# Shaping a minibinder against a SecDF P1 head subdomain protein

A surface made largely of alanine, proline, glycine and threonine offers a binder few large side chains to grip. Recognition must draw on backbone hydrogen bonds and close packing against small groups. This is the problem posed by a site on a SecDF P1 head subdomain domain-containing protein from Micrococcales.

Target sequence: MNTRFGVRSGALFAGVLLLTGCTSAAGGDTPSSVKPLEFRLVTSSVDGACDARALTSHDPGTACNMAGTITYELGESLGAVTPTSVTSPTGQGSANSVVLELSTADTSTLGTVSGGAVGKKLAILLDGRVLSAPLVAAPITAGPLTLAFASASEAEQTAAALKGTETP

Starting 83-residue minibinder: QNVPEQLLIQVIFPKGDRTFRIDIFAFYYENRREMIVFVIIWDENGRLIKEFERTERNVGPEEQKEFILRVIYEAIEFLERYQ

Backbone model:
Amino acid sequence: MNTRFGVRSGALFAGVLLLTGCTSAAGGDTPSSVKPLEFRLVTSSVDGACDARALTSHDPGTACNMAGTITYELGESLGAVTPTSVTSPTGQGSANSVVLELSTADTSTLGTVSGGAVGKKLAILLDGRVLSAPLVAAPITAGPLTLAFASASEAEQTAAALKGTETP
Amino acid sequence: QNVPEQLLIQVIFPKGDRTFRIDIFAFYYENRREMIVFVIIWDENGRLIKEFERTERNVGPEEQKEFILRVIYEAIEFLERYQ
């Protein structure tokens, strides 16, 4: 069979322009998706000002933490999960955490990635920058995934960034 | 340095025909010798059962594991009494 697969670059401009009025779909222009989280092993880190660009490929590379105060050397991408919902702390508890609901498939991905990271620092990245890089003591096999932070402000900023409501 | 060392532990705790998950997040601030441990407990359906934090001061690097273990035991004791 001599079927050559032609490369077709189609810019599908499916511009569905929803004008004002009663034409809005259910939910309208609400944010529709939470941003994905990527996982990588930390090979080394150095405290201090960081000017690395955000990672844009799956290859090993250098990345800053969100605050630009740590430089990480990271392995290749181990995979990614896209939370189905994000809950930030809003009550009187002192929980400095963000709770991420995951699909069954992404829970399985987390289990595989974290299982391979036991005894190592696992960097968790948003938009190519490191949110946190905890040492993993055992596989994380069940959701929801909780990210904990040193302060409530960090947790709130992270939740907003995941929902796409925080400016960079 | 105000950047803490961080450790993540997940413990699966079976009790009768139920299964609980204990998520532990430890933050160690070497410069002020302080450790903060957050604990979140979930049931088998992902329902939040309990969360709490514990702080200990004057913790050297060698005492970190002992403090974390005491906090884990506290969570297990809670679950052993939990309806």
């Amino acid at each position: 069979m001599n079927t050559r697969f032609g490369v077709r670059s189609g810019a599908l401009f499916a511009g569905v322009l929803l004008l004002t009025g009663c034409t809005s779909a259910a939910g309208g222009d609400t944010p529709s998706s939470v941003k994905p989280l990527e996982f990588r092993l930390v090979t080394s880190s150095v405290d201090g000002a960081c000017d690395a660009r955000a990672l844009t490929s799956h290859d090993p590379g250098t990345a800053c933490n969100m605050a630009g105060t740590i430089t990480y050397e990271l392995g290749e991408s181990l995979g990614a999960v896209t939370p189905t919902s994000v809950t930030s702390p809003t009550g009187q508890g002192s929980a400095n955490s963000v709770v991420l609901e995951l699909s069954t498939a992404d829970t399985s991905t987390l289990g595989t990635v974290s299982g391979g990271a036991v005894g190592k620092k696992l960097a968790i990245l948003l938009d190519g920058r490191v949110l946190s890089a905890p040492l993993v003591a055992a596989p994380i096999t069940a959701g929801p995934l909780t990210l904990a932070f040193a302060s409530a402000s960090e947790a709130e900023q992270t939740a907003a960034a995941l929902k796409g409501t925080e400016t960079p | 340095q105000n950047v803490p060392e961080q450790l993540l532990i997940q413990v699966i705790f079976p009790k009768g025909d139920r299964t609980f998950r204990i998520d532990i997040f430890a933050f160690y601030y070497e410069n002020r010798r302080e450790m903060i441990v957050f604990v979140i407990i979930w049931d088998e359906n992902g329902r939040l059962i309990k969360e709490f934090e514990r702080t200990e001061r004057n913790v050297g690097p060698e005492e970190q594991k002992e403090f974390i273990l005491r906090v884990i035991y506290e969570a297990i004791e809670f679950l052993e009494r939990y309806q």

The binder's first strand pairs with the backbone of target Leu135 and Ala137, while its second lies across the target segment from Ala142 to Phe149. Each step modifies the current lead, initially this design, and all substitutions are in the binder. Nothing here is measured: structures are computed, and outcomes express how a predictive model rates each interface.

## Arg21Leu and Phe38Ile

Arg21 hydrogen-bonds to the backbone of target Ala142, Gly143 and Pro144, while Phe38 grazes target Ser94, Asn96 and Phe149. Replacing them with leucine and isoleucine is predicted to be tolerated, but the lead is unchanged. The binder shifts, Leu21 rests against target Ala142, and Ile38 makes no lasting contact. Nonpolar packing may offset the lost hydrogen bonds.

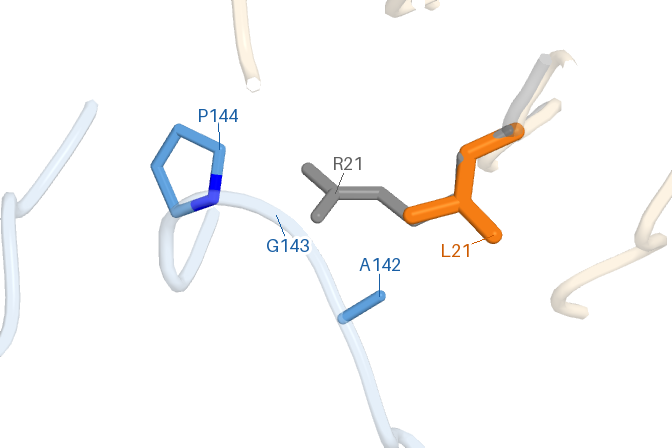
Arg21Leu is shown with the old side chain gray, the new one orange, and target Ala142, Gly143 and Pro144 blue. Throughout, dashed lines are the polar contacts of just the one model drawn; the text goes by what most predictions agree on, which may be fewer bonds.

## Leu8Val, Phe27Tyr and Glu53Tyr

Leu8 lies against target Pro134 and Ile140, Phe27 meets target Ala148 and Phe149, and Glu53 has no regular partner. The variant ranks lower and is set aside. It cannot be placed reliably on the target, perhaps partly because valine lacks leucine's reach.

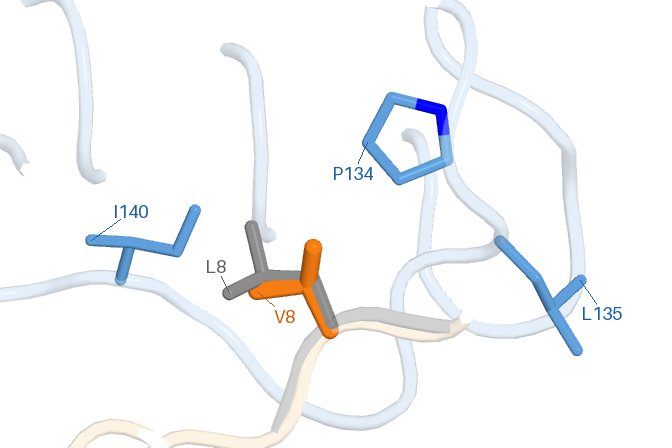
Leu8Val is overlaid on the earlier pose beside target Pro134, Leu135 and Ile140.

## Phe25Gln and Trp42Ser

Two aromatic residues become polar: Phe25, which covers target Thr146 and Ala148, and Trp42, which touches target Val99. The variant ranks level with the current lead and is not adopted. Ser42 loses contact, but Gln25 hydrogen-bonds to the backbone of target Ala148 as binder Gln6 ceases to. New packing by binder Leu7 and Phe38 may help compensate for the missing rings.

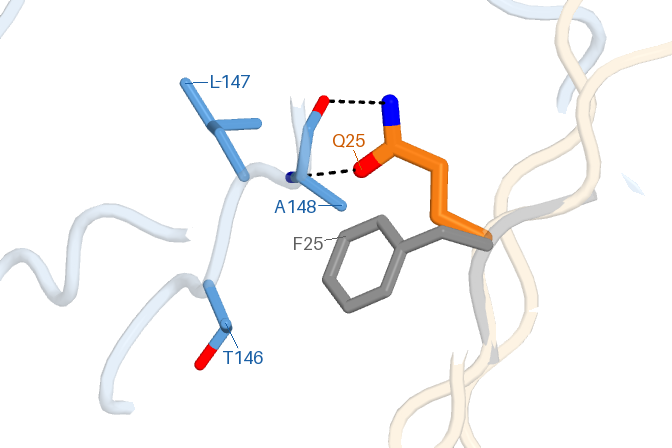
Phe25Gln appears beside target Thr146, Leu147 and Ala148, with the old binder overlaid on the new pose.

## Gln6Trp and Arg21Asp

Gln6 contacts target Pro134 and bonds to the backbone of Leu135 and Ala148, while Arg21 holds the target's Ala142–Pro144 loop. This pair is predicted to be severely damaging and is discarded. No dependable binding geometry emerges. Tryptophan may crowd the paired strand, and aspartate cannot donate hydrogen bonds as arginine does.

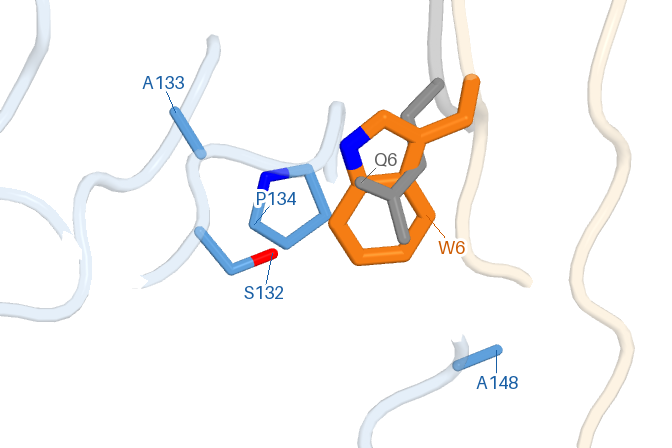
Gln6Trp is shown with target Ser132, Ala133, Pro134 and Ala148.

## Asp23Asn and Phe25Met

Asp23 brushes target Thr146, on which Phe25 also rests. Substituting both gives a poorer predicted binder, so the lead stands. The variant's placement is uncertain and the cause unclear, since the ring at position 25 was dispensable in an earlier combination.

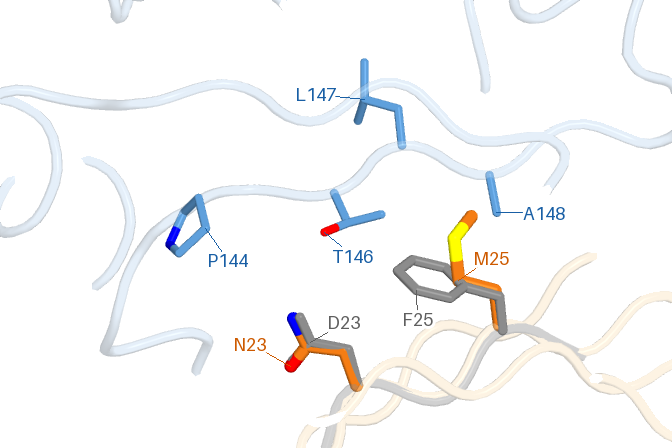
Phe25Met and Asp23Asn are overlaid on the earlier pose near target Pro144, Thr146, Leu147 and Ala148.

## Leu7Ile, Asp23Arg and Phe27Trp

This step alters Leu7, which touches target Leu135, along with Asp23 near target Thr146 and Phe27 against target Ala148 and Phe149. The combination is predicted to impair binding and is dropped. Without a trustworthy bound structure, crowding by the larger arginine and tryptophan is only a possibility.

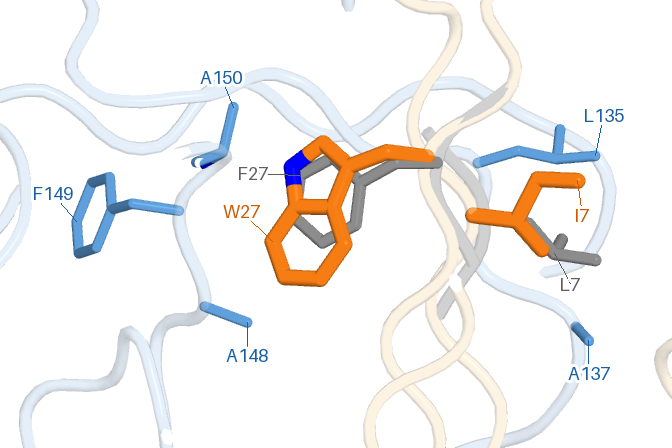
Phe27Trp and Leu7Ile are overlaid on the earlier pose near target Leu135, Ala137, Ala148 and Phe149.

## Gly46Asp and Glu51Ala

Gly46, in a binder loop, makes no persistent contact, and Glu51 on the fourth strand skims target Ala95. The substitutions are predicted to be neutral and are not retained. Asp46 reaches target Pro144 but sits near the like-charged Glu101, while binder Gln6 and Arg21 each lose a hydrogen bond. These gains and costs may cancel.

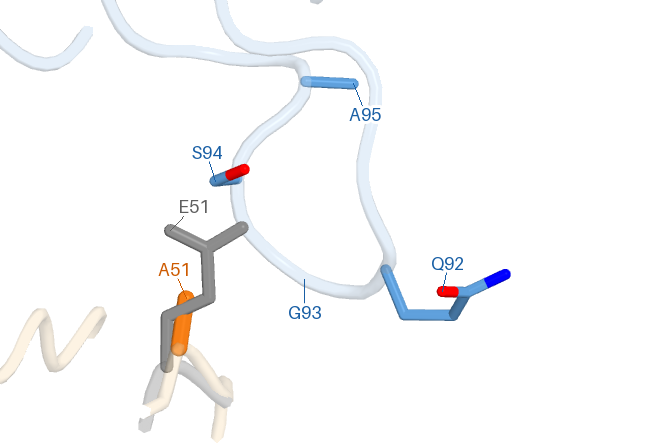
Glu51Ala is shown beside target Gln92, Gly93, Ser94 and Ala95.

## Gln10Phe and Glu53Asn

Gln10 leans on target Ile140 and hydrogen-bonds to the backbone of Thr141 and Ala142, whereas Glu53 has no steady contact. The variant ranks below the current lead, which stays. Its position on the target is unresolved, but phenylalanine's inability to make the amide's hydrogen bonds is a plausible cause.

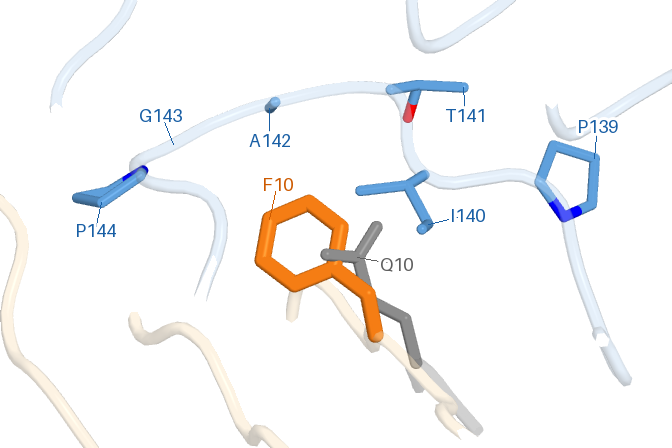
Gln10Phe is shown against the target loop from Pro139 to Pro144.

## Gln6Ser and Gln10Arg

Both first-strand glutamines, which bond to the target backbone, are replaced together. The change is predicted to destabilize the complex and is not kept. No convincing arrangement is found; serine may be too short, and arginine too long, to reproduce the amide contacts.

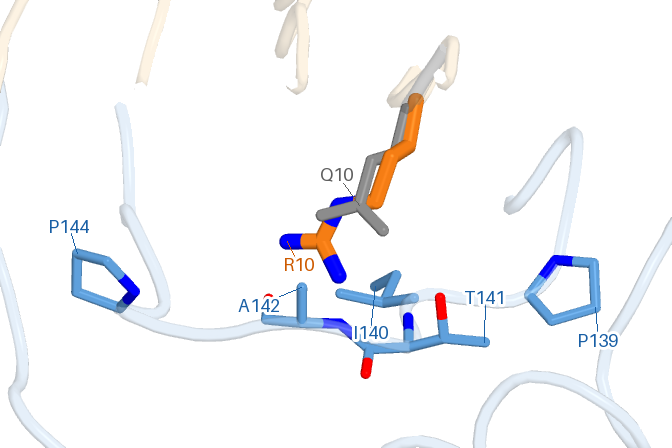
Gln10Arg is overlaid on the earlier pose near target Ile140, Thr141 and Ala142.

## Leu7Thr and Ile9Met

On the same strand, Leu7 contacts target Leu135 and Ile9 contacts target Ala137. This variant ranks far higher and becomes the current lead. Met9 spans target Ala137 and Ala138, while Thr7 only brushes Leu135 and Ala137. Binder Gln6 loses its bond to target Ala148, and Arg21 lets go of target Pro144. Flexible methionine may fit the shallow alanine surface better than branched isoleucine, although neither substitution is tested alone.

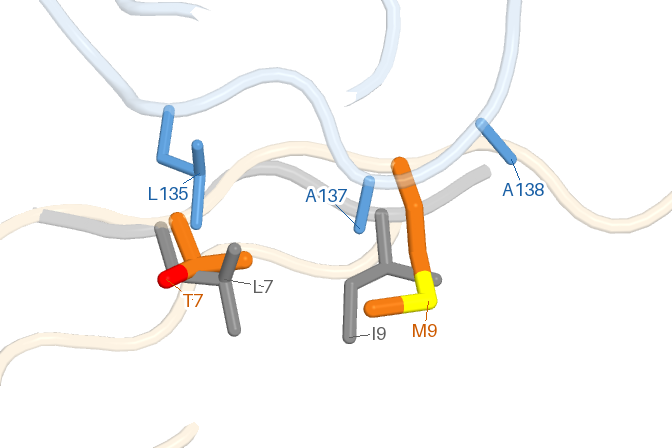
Leu7Thr and Ile9Met are shown with target Leu135, Ala137 and Ala138.

## Met9Phe, Phe27Ile and Phe38Met

Met9 covers the target's two alanines, Phe27 meets target Ala148 and Phe149, and Phe38 grazes target Asn96. Changing all three yields a much poorer predicted binder, which is discarded. It has no reliable bound geometry. A rigid ring may fit badly at position 9, and isoleucine may cover less of target Phe149.

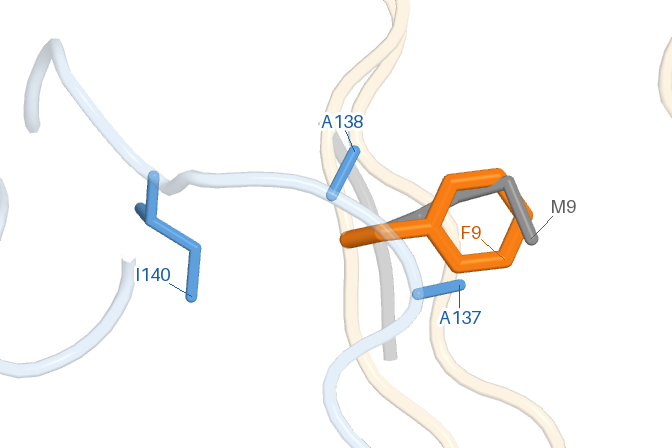
Met9Phe is shown with target Ala137, Ala138 and Ile140.

## Val3Ile and Arg21Gln

Val3, in the binder's opening loop, touches target Ile70; Arg21 now rests on target Ala142 and bonds to the backbone of Gly143. The pair is predicted to be advantageous and is carried forward. Ile3 keeps its partner, Gln21 bonds to the backbone of target Ala142 and Pro144, and binder Gln10 gains a hydrogen bond to target Thr141. An amide, being both donor and acceptor, may suit this loop, and the larger Ile3 could also contribute.

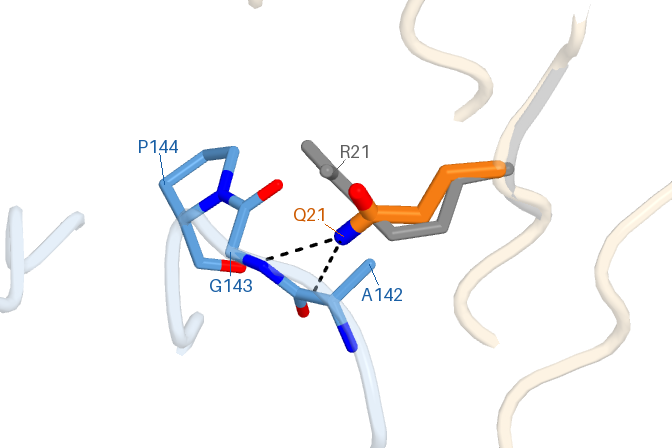
Arg21Gln appears beside target Ala142, Gly143 and Pro144, with the old binder overlaid on the new pose.

## Gln6Arg and Met9Leu

Gln6 sits against target Pro134 and pairs with Leu135, while Met9 covers target Ala137 and Ala138. The variant ranks lower, leaving the lead in place. Both new residues keep these contacts, but binder Gln10 loses its newly gained bond to target Thr141. That suggests a subtle change in fit, which the local contacts do not explain.

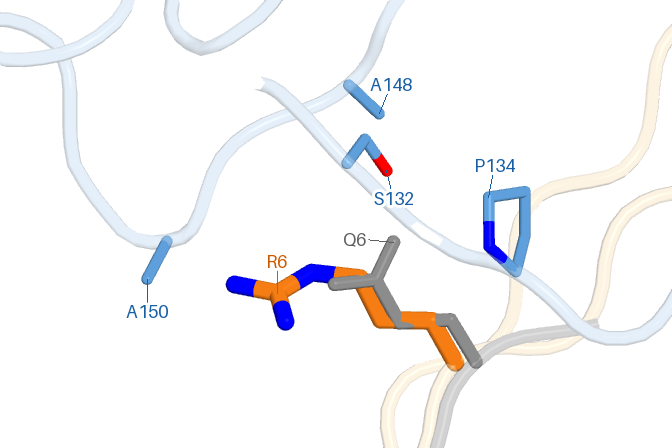
Gln6Arg is shown with target Ser132, Pro134, Ala148 and Ala150.

## Ile3Thr and Phe25Tyr

Hydroxyl groups are introduced at Ile3, against target Ile70, and Phe25, over target Thr146 and Ala148. The step is predicted to impair binding greatly and is abandoned. Both positions keep their packing partners, and Tyr25 bonds to the backbone of target Thr146, but the binder moves. Its Gln6 regains the bond to target Ala148, while Gln10 and Gln21 lose bonds to target Thr141 and Ala142, respectively. Satisfying the tyrosine hydroxyl may pull the binder out of register with that loop.

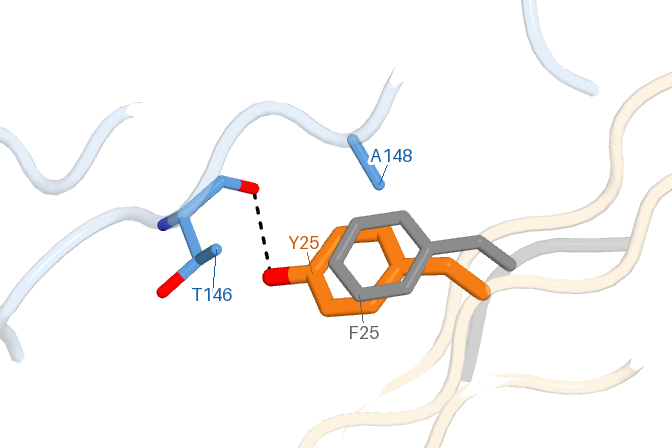
Phe25Tyr is shown with target Thr146 and Ala148.

## Gly46His, Phe67Arg and Leu79Val

Gly46 now lightly touches target Pro144, while Phe67 and Leu79, in the binder's helix, make no sustained target contact. The substitutions are predicted to improve binding and enter the lead. His46 nestles against target Glu101, Gly143 and Pro144, hydrogen-bonding to Glu101 and the Gly143 backbone. Unlike aspartate, histidine can donate a hydrogen bond to the carboxylate, which may explain the gain. Arg67 and Val79 remain outside the interface, though indirect effects are possible.

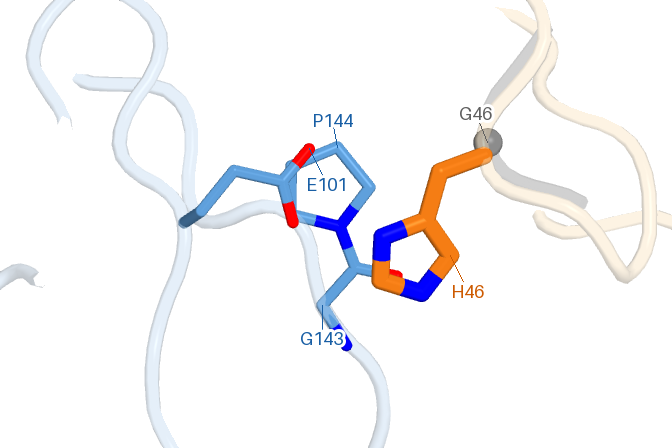
Gly46His is shown with target Glu101, Gly143 and Pro144.

## Val3Ile, Leu7Thr, Ile9Met, Arg21Gln, Gly46His, Phe67Arg and Leu79Val together

The best design carries these seven substitutions, ranks far above the starting binder, and has a confidently predicted interface.

Final sequence: QNIPEQTLMQVIFPKGDRTFQIDIFAFYYENRREMIVFVIIWDENHRLIKEFERTERNVGPEEQKERILRVIYEAIEFVERYQ

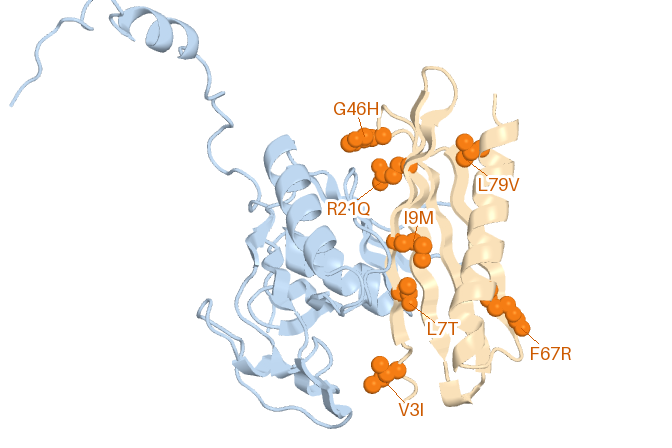
The final complex shows the target in pale blue and the binder in pale orange, with substituted side chains as orange spheres.

The predictions favor a first strand paired with target Leu135 and Ala137, carrying Gln6, Leu8 against target Pro134 and Ile140, and Thr7 alongside a flexible Met9. They favor neutral amides at binder positions 10 and 21 for the target's Thr141–Pro144 loop, and a hydrogen-bond donor at position 46 facing target Glu101. Nonpolar packing completes the modelled interface: binder Ile3 on target Ile70, Phe25 and Ile40 on Thr146, Phe27 on Ala148 and Phe149, and Trp42 on Val99 and Pro144. The rings at 25 and 42, however, appear replaceable in the starting design.

The predictions disfavor aromatic residues at binder positions 6, 9 and 10, arginine at 6 or 10, a shorter side chain at 8, tyrosine at 25, and replacement of Asp23 or Phe27. Each caution is provisional, because every substitution was assessed in combination with others.